# Nanobody substitutions against a bacterial toxin 50 domain-containing protein

Target, bacterial toxin 50 domain-containing protein: MGNYTGGTAVNRQVSGDEIFYKYHGKDNRLGKTHNYVTQKQYTSEVELRNDLAILDEWGIEIDRVTTFRPPKGTWVSEGTAAKQVGDFTDEFRPGGGYQGLLDINNLPKSSWIRTDKLPEGFKQ

Starting nanobody, numbered sequentially like the target: QLQLVESGGGLVQAGGSMRLSCAASGSFDIPTDGWHRQAPGKQRELVAAIIVGKLKYDDSVKGRFTISRDNTKNTVYLQMNSLKVEDTAVYYCARLVYDGRWDLYWGQGTQVTVSS

Computed backbone of the complex, before any changes:
Amino acid sequence: MGNYTGGTAVNRQVSGDEIFYKYHGKDNRLGKTHNYVTQKQYTSEVELRNDLAILDEWGIEIDRVTTFRPPKGTWVSEGTAAKQVGDFTDEFRPGGGYQGLLDINNLPKSSWIRTDKLPEGFKQ
Amino acid sequence: QLQLVESGGGLVQAGGSMRLSCAASGSFDIPTDGWHRQAPGKQRELVAAIIVGKLKYDDSVKGRFTISRDNTKNTVYLQMNSLKVEDTAVYYCARLVYDGRWDLYWGQGTQVTVSS
Repeated sequence: MGNYTGGTAVNRQVSGDEIFYKYHGKDNRLGKTHNYVTQKQYTSEVELRNDLAILDEWGIEIDRVTTFRPPKGTWVSEGTAAKQVGDFTDEFRPGGGYQGLLDINNLPKSSWIRTDKLPEGFKQ
Repeated sequence: QLQLVESGGGLVQAGGSMRLSCAASGSFDIPTDGWHRQAPGKQRELVAAIIVGKLKYDDSVKGRFTISRDNTKNTVYLQMNSLKVEDTAVYYCARLVYDGRWDLYWGQGTQVTVSS
């Protein structure tokens, strides 16, 4: 909840036609506990990290994106990503992009559309 | 639950050397460890970090300080050489942990005093 602009999140149920994206890597230790999604498709890592305020110092590798369509009535906690300031880097990431929290591991398998490896040109 | 304990600080003459240690309790996969320092009347500032195996140093200490980690002892070190009076500060180790959100844990701090 502290990652949203203004410190608030809205809980709502999805329509069943909504598409969500999770940008992630192979690091299962961090990826298994990271349930944040977005509704925007990004063309570069720099754009993604700035918009979702994902700091380099968090050690999150991003080399793929998974697409979801959760069933109607699925709960999502959503807002806009709050700015982040690095403690170990010179980073300032403004946030402002759509960020949702879904219980991805409890979605039906039909909700998992596909996982794509991001192209080499995606990296900053 | 996560505890960080610094040791190795004290008084040293300018030009001297000192090694700080930071022992961590618990067994975590940790993306980032680092050292910060705070001189009297100043804001805490980054000195050195290990970020997923990559090293980062503040320009004022580059070439003089070396951060390292011994994973078998769960201990992070800061080797400080060619110490200057302006290096006088309380030195804190810090560790990032993820447990549903990103949290930064700090040690208690150890005083380093460099005399001319």

All structures and outcomes here are computed predictions, with nothing measured in a laboratory.

## Round 1: Asp33Leu and Ile51His

In the binder, Asp33 of CDR1 grazes target Phe88, and Ile51 of CDR2 rests against target Glu57. Swap in Asp33Leu and Ile51His, and predicted binding ends up weaker. No reliable pose emerges, and the two effects cannot be separated. The starting design remains the incumbent, the best so far.

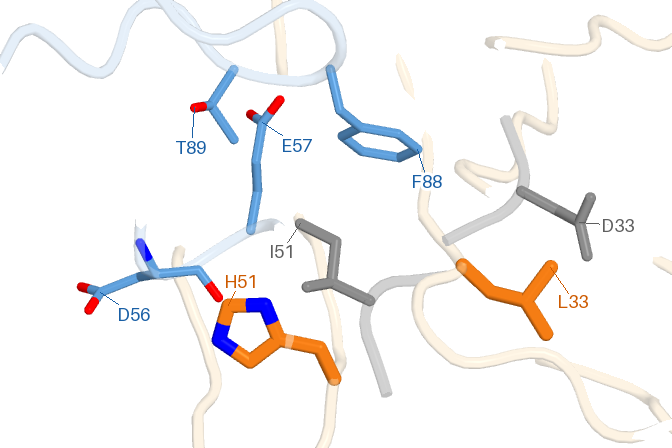
Asp33Leu and Ile51His appear near target Glu57 and Phe88, with old side chains gray, new ones orange and target residues blue. Dashes in these pictures mark polar contacts in a single prediction; the description keeps to bonds found in a majority of the models.

## Round 2: Tyr98Asp

Binder Tyr98, in CDR3, lies against target Thr33. The Tyr98Asp variant is expected to bind about as well as the incumbent and is not kept. The aspartate hydrogen-bonds to target His34, perhaps offsetting the lost ring contact.

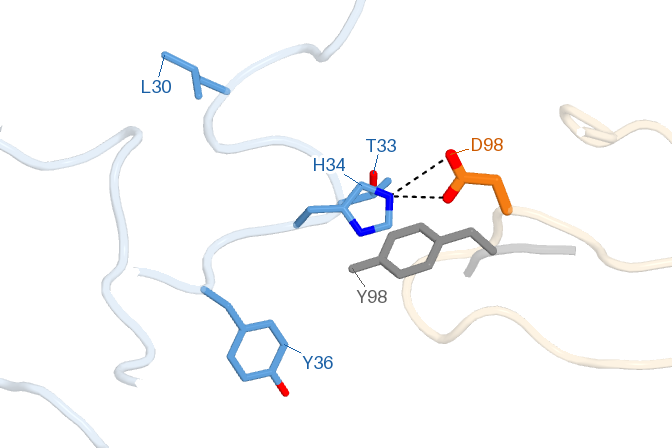
Tyr98Asp appears with target Thr33, His34 and Tyr36.

## Round 3: Asp33Glu

Asp33Glu lengthens the CDR1 acid that brushes target Phe88 by one methylene. The variant is predicted to associate more readily and becomes the incumbent. Glutamate still only brushes the ring, but binder Thr32 and Val52 gain packing against target Glu57, and binder Ile51 against target Thr89, suggesting an indirect benefit through loop positioning.

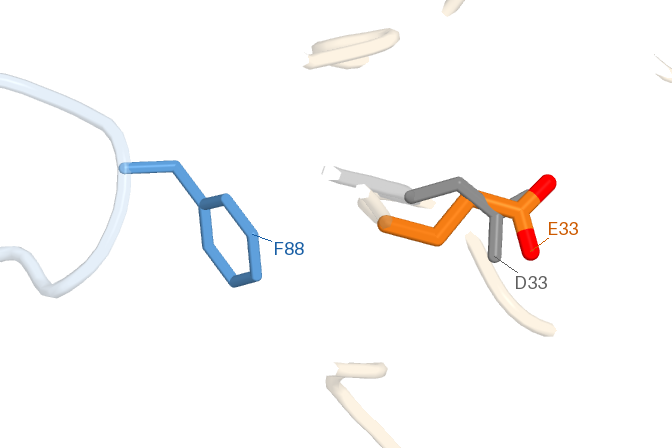
Asp33Glu is shown beside target Phe88.

## Round 4: Lys56Ile and Tyr98Asp

Binder Lys56, in CDR2, hydrogen-bonds to the backbone of target Phe88, while binder Tyr98 now skims target Lys32, Thr33 and His34. In this model, Lys56Ile with Tyr98Asp appears to leave the nanobody worse at binding. Isoleucine holds no steady contact, and aspartate makes only glancing ones. Since Tyr98Asp alone is neutral in the starting design, the lost hydrogen bond is the likelier cause.

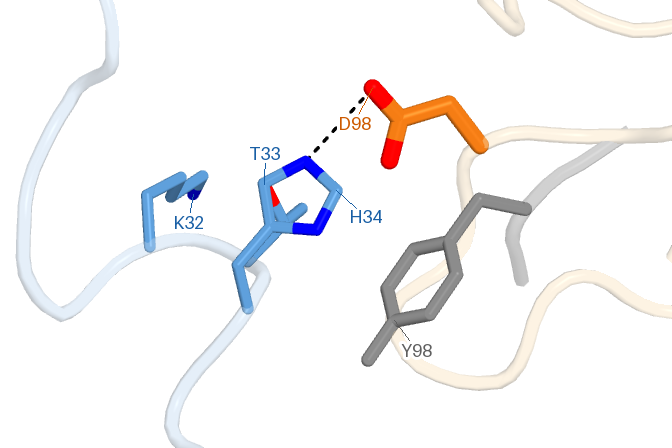
Tyr98Asp appears with target Lys32, Thr33 and His34.

## Round 5: Thr32Ser and Trp102Tyr

Binder Thr32, in CDR1, hydrogen-bonds to the backbone of target Glu57 and touches target Phe88; CDR3's Trp102 leans on target Trp58 and Ile60. With Thr32Ser and Trp102Tyr swapped in, modelled binding ends up much like that of the incumbent, which stays. Serine preserves the hydrogen bond, and tyrosine keeps the packing while bonding to the backbone of target Trp58. Retaining a hydroxyl and a ring probably explains the tolerance.

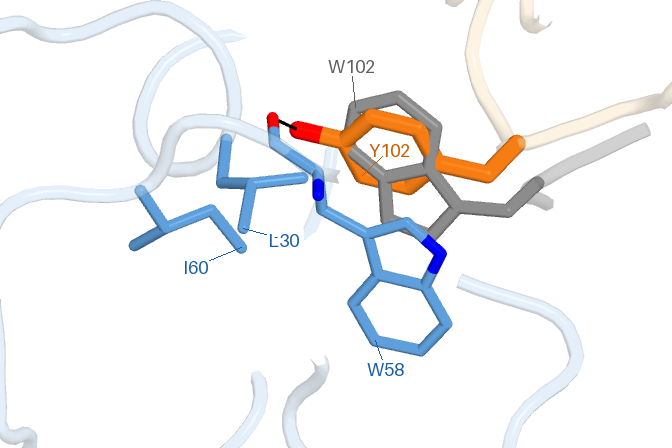
Trp102Tyr is drawn with target Leu30, Trp58 and Ile60.

## Round 6: Ala49Ile

Binder Ala49, in CDR2, sits against target Phe88. The Ala49Ile variant is predicted to bind less avidly than the incumbent. Isoleucine still meets the ring, but the pose shifts and binder Ile51 and Val52 lose contacts, suggesting too little room for a branched side chain.

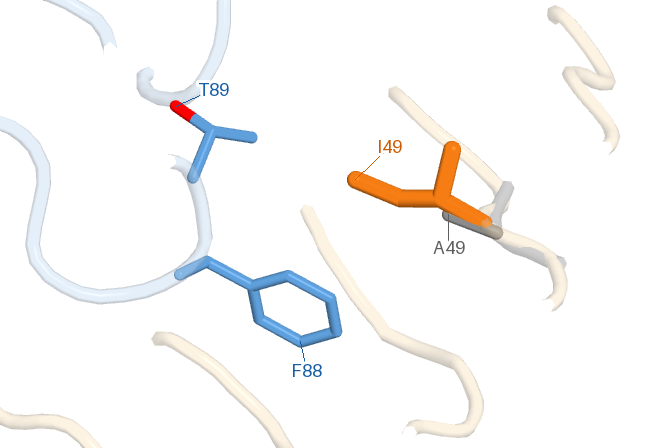
Ala49Ile appears near target Phe88 and Thr89, with the old binder overlaid on the new pose.

## Round 7: Glu33Val

Glu33Val replaces the binder acid bordering target Phe88 with a branched hydrocarbon. The variant is computed to associate less readily than the incumbent. Valine likewise grazes the ring, while binder Pro31 trades target Trp58 for target Gly59, which may reflect a less favorable CDR1 shape.

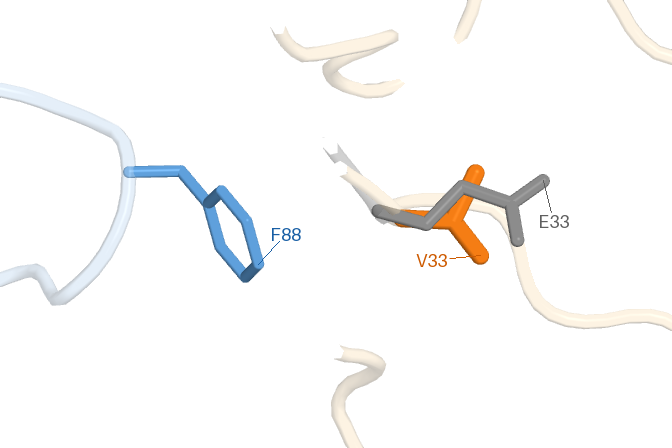
Glu33Val is shown beside target Phe88.

## Round 8: Tyr98Ile

Binder Tyr98 lightly touches target Lys32, Thr33 and His34. In this model, Tyr98Ile leaves binding no better or worse, so the incumbent stands. Isoleucine merely brushes target Lys32 and Trp58, so neither side chain seems to contribute much here.

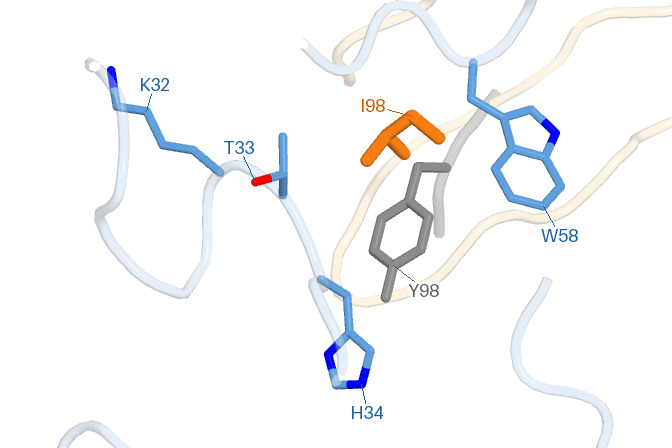
Tyr98Ile appears with target Lys32, Thr33, His34 and Trp58.

## Round 9: Glu33Ala

Glu33Ala trims the binder side chain skirting target Phe88 to a methyl group. Make this swap, and predicted binding ends up far weaker, without a dependable pose. So marginal a contact does not explain the loss; glutamate may instead support the binder's own conformation.

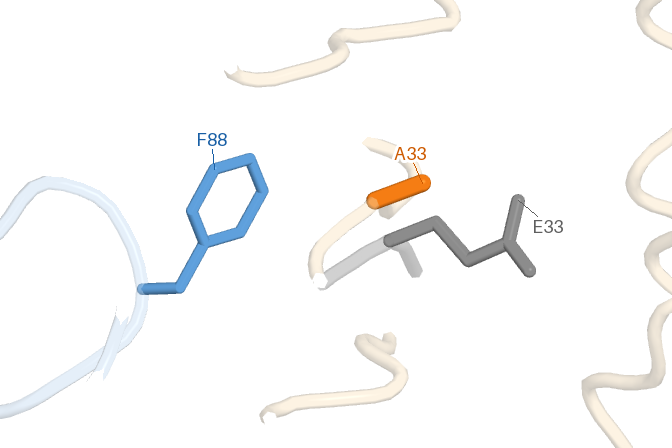
Glu33Ala is drawn beside target Phe88.

## Round 10: Thr32Met and Trp102Ile

Binder Thr32 bonds to the backbone of target Glu57, and binder Trp102 contacts target Trp58 and Ile60. The variant with Thr32Met and Trp102Ile is expected to bind far less avidly than the incumbent. Its placement is uncertain. Methionine lacks the hydroxyl shared by threonine and serine, a plausible cost, although either substitution could be responsible.

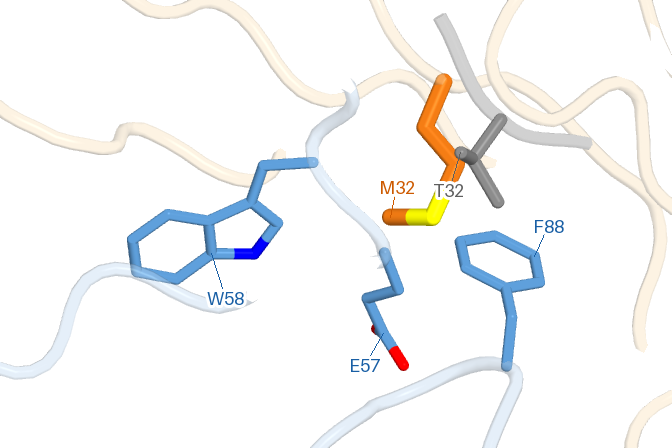
Thr32Met appears with target Glu57, Trp58 and Phe88.

## Round 11: Ala94Tyr and Tyr98Gln

In CDR3, Ala94 abuts target Phe88, and Tyr98 skims target Lys32, Thr33 and His34. With Ala94Tyr and Tyr98Gln, the nanobody is predicted to associate far less readily. No convincing complex results. Because position 98 tolerates other replacements, crowding by the new tyrosine is the likelier, though unproven, explanation.

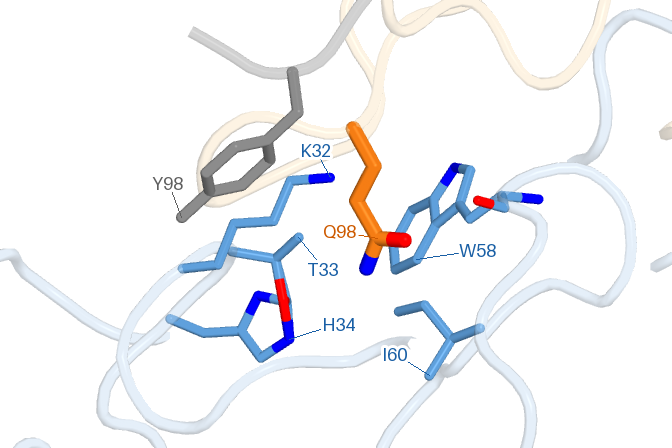
Tyr98Gln is overlaid on the earlier pose near target Lys32, Thr33 and His34.

## Round 12: Gly100Arg

Binder Gly100, in CDR3, has no lasting target contact. In this model, Gly100Arg appears to leave binding about unchanged and is not carried forward. Arginine just reaches target Tyr36, presumably too lightly to matter.

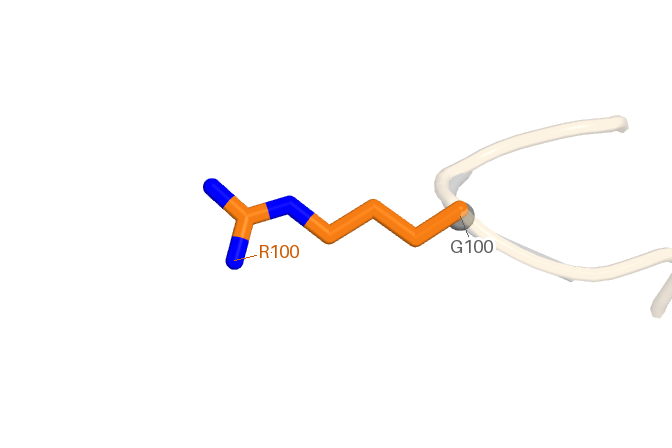
Gly100Arg is shown with no target residue close enough to draw.

## Round 13: Lys56Val and Trp102Tyr

Binder Lys56 bonds to the backbone of target Phe88, while binder Trp102 rests on target Trp58 and Ile60. Swap in Lys56Val and Trp102Tyr, and computed binding ends up weaker. Tyrosine retains both partners, but valine loses touch with the target, again suggesting that the lysine's hydrogen bond matters.

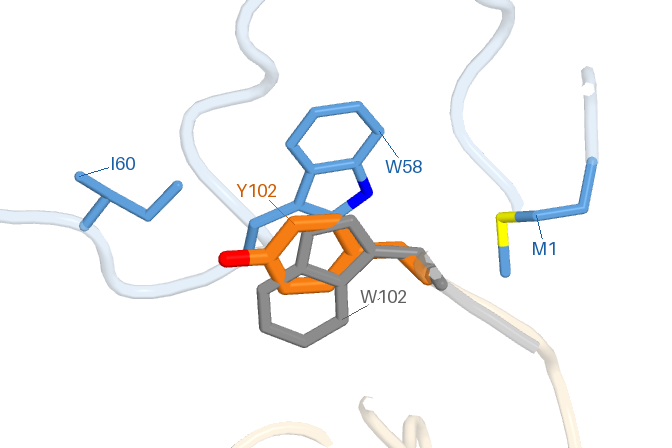
Trp102Tyr appears with target Met1, Trp58 and Ile60.

## Round 14: Trp102Tyr

Trp102Tyr alone shrinks the binder ring facing target Trp58 and Ile60. The variant is predicted to bind about as well as the incumbent, which is retained. Both contacts survive, so the smaller ring apparently suffices. This points to Lys56Val as the source of the previous round's loss.

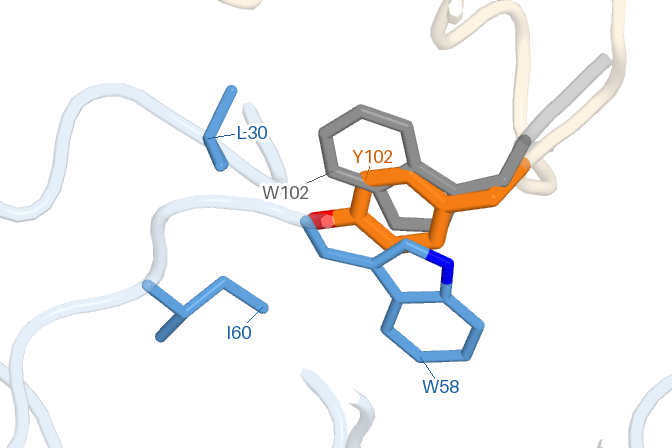
Trp102Tyr is shown with target Leu30, Trp58 and Ile60.

## Round 15: Gly34Leu

Gly34Leu adds a side chain where CDR1 just meets target Phe88. The variant is modelled as associating far less readily than the incumbent. It cannot be placed reliably; leucine may crowd the target ring or disturb a backbone shape that needs glycine.

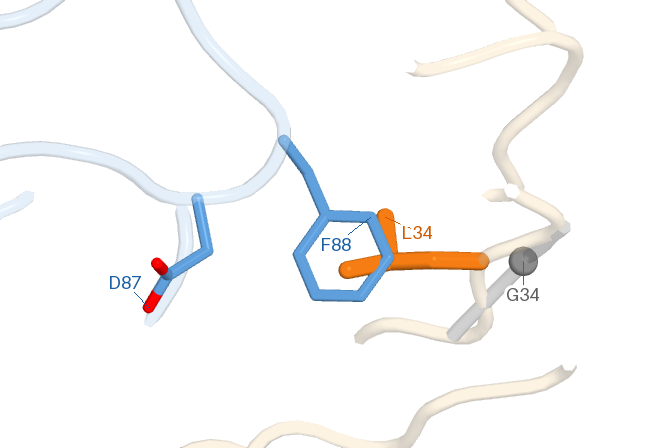
Gly34Leu is overlaid on the earlier pose near target Asp87 and Phe88.

## Round 16: Gly34Val and Leu104Ile

Binder Gly34 borders target Phe88, and CDR3's Leu104 presses against target Asp87 and Phe88. In this model, Gly34Val with Leu104Ile leaves the nanobody far worse at binding. No trustworthy pose is found. Bulk at position 34 is again suspect, though the isoleucine may contribute.

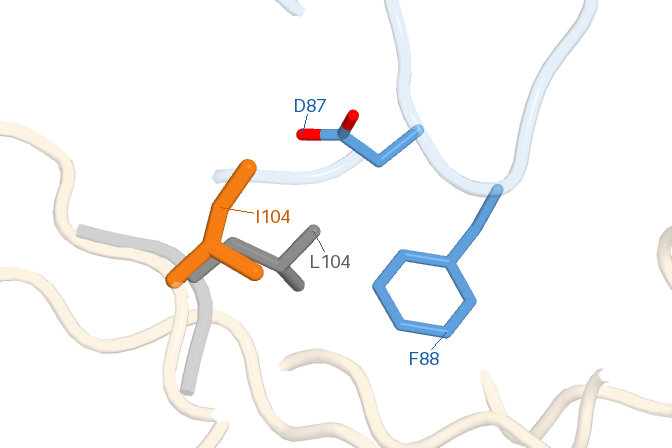
Leu104Ile is overlaid on the earlier pose near target Asp87 and Phe88.

## Round 17: Trp102Gly

Trp102Gly removes the binder side chain lying on target Trp58 and Ile60. With this swap, the nanobody ends up a stronger predicted binder and becomes the incumbent. Glycine scarcely touches target Trp58, but binder Leu96 and Tyr98 now settle against it, and the tyrosine also reaches target Ile60. Losing the indole may let CDR3 fit this hydrophobic patch better.

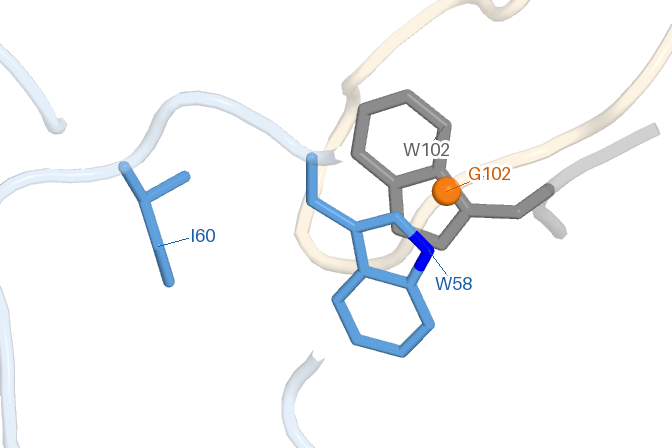
Trp102Gly appears with target Trp58 and Ile60.

## Round 18: Asp99Asn and Leu104Thr

In CDR3, the backbone of Asp99 hydrogen-bonds to target His34, while Leu104 contacts target Asp87 and Phe88. The variant with Asp99Asn and Leu104Thr is expected to bind more avidly and becomes the incumbent. Asparagine rests against target Thr33. Threonine keeps leucine's partners and hydrogen-bonds to target Asp87, which framework Trp106 now also touches. A hydroxyl plausibly suits that acid, but neither substitution can be credited alone.

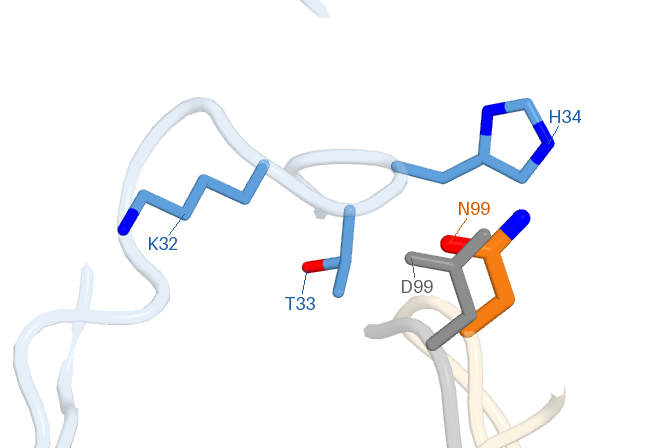
Asp99Asn is drawn with target Lys32, Thr33 and His34.

## Round 19: Gly100His

Binder Gly100 now grazes target Thr33, His34 and Tyr36. The Gly100His variant is predicted to associate less readily than the incumbent. Histidine lies against target Thr33 and Tyr36, while binder Asn99 loses its contact with the former, so the ring may displace a useful neighbor.

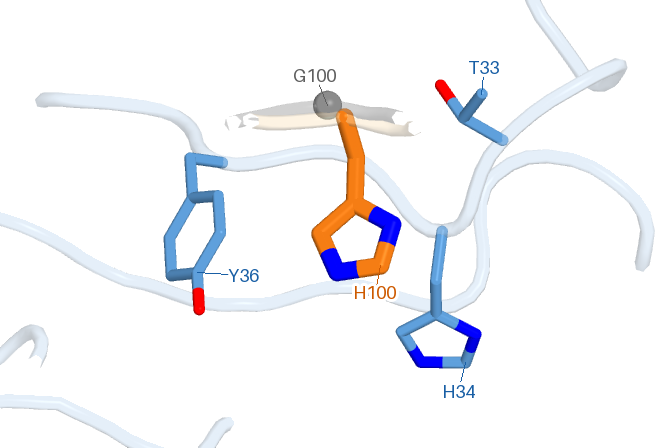
Gly100His appears with target Thr33, His34 and Tyr36.

## The resulting design

The best design overall comes from round 18 and carries Asp33Glu, Asp99Asn, Trp102Gly and Leu104Thr. It is predicted to bind far better than the start, with a confidently modelled interface.

Final nanobody: QLQLVESGGGLVQAGGSMRLSCAASGSFDIPTEGWHRQAPGKQRELVAAIIVGKLKYDDSVKGRFTISRDNTKNTVYLQMNSLKVEDTAVYYCARLVYNGRGDTYWGQGTQVTVSS

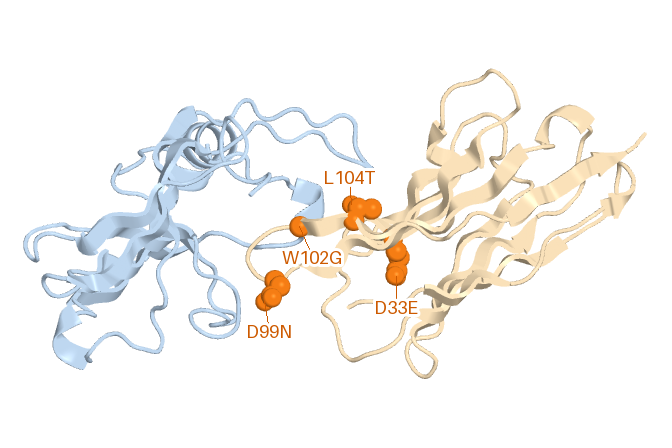
The final complex shows the target in pale blue, the binder in pale orange and side chains differing from the start as orange spheres.

## What this target wants from a binder

The predictions favor a binder that surrounds target Phe88 with His36, Leu46, Ile51 and Leu96 while keeping its own Gly34, Ala49 and probably Ala94 small. Hydrogen bonds to the target backbone complete this core: from a small hydroxyl residue at binder position 32 to target Glu57, from binder His36 to target Asp87, and from binder Lys56 to target Phe88. Glutamate is the best residue tried at binder position 33, despite little direct contact.

In CDR3, the predictions favor glycine at 102, with Tyr98 covering target Trp58 and Ile60, and the polar pair Asn99 and Thr104, facing target Thr33 and Asp87 respectively. They disfavor added bulk around target Phe88, hydrophobic replacements at binder positions 33 and 56, and histidine at position 100 of the final loop.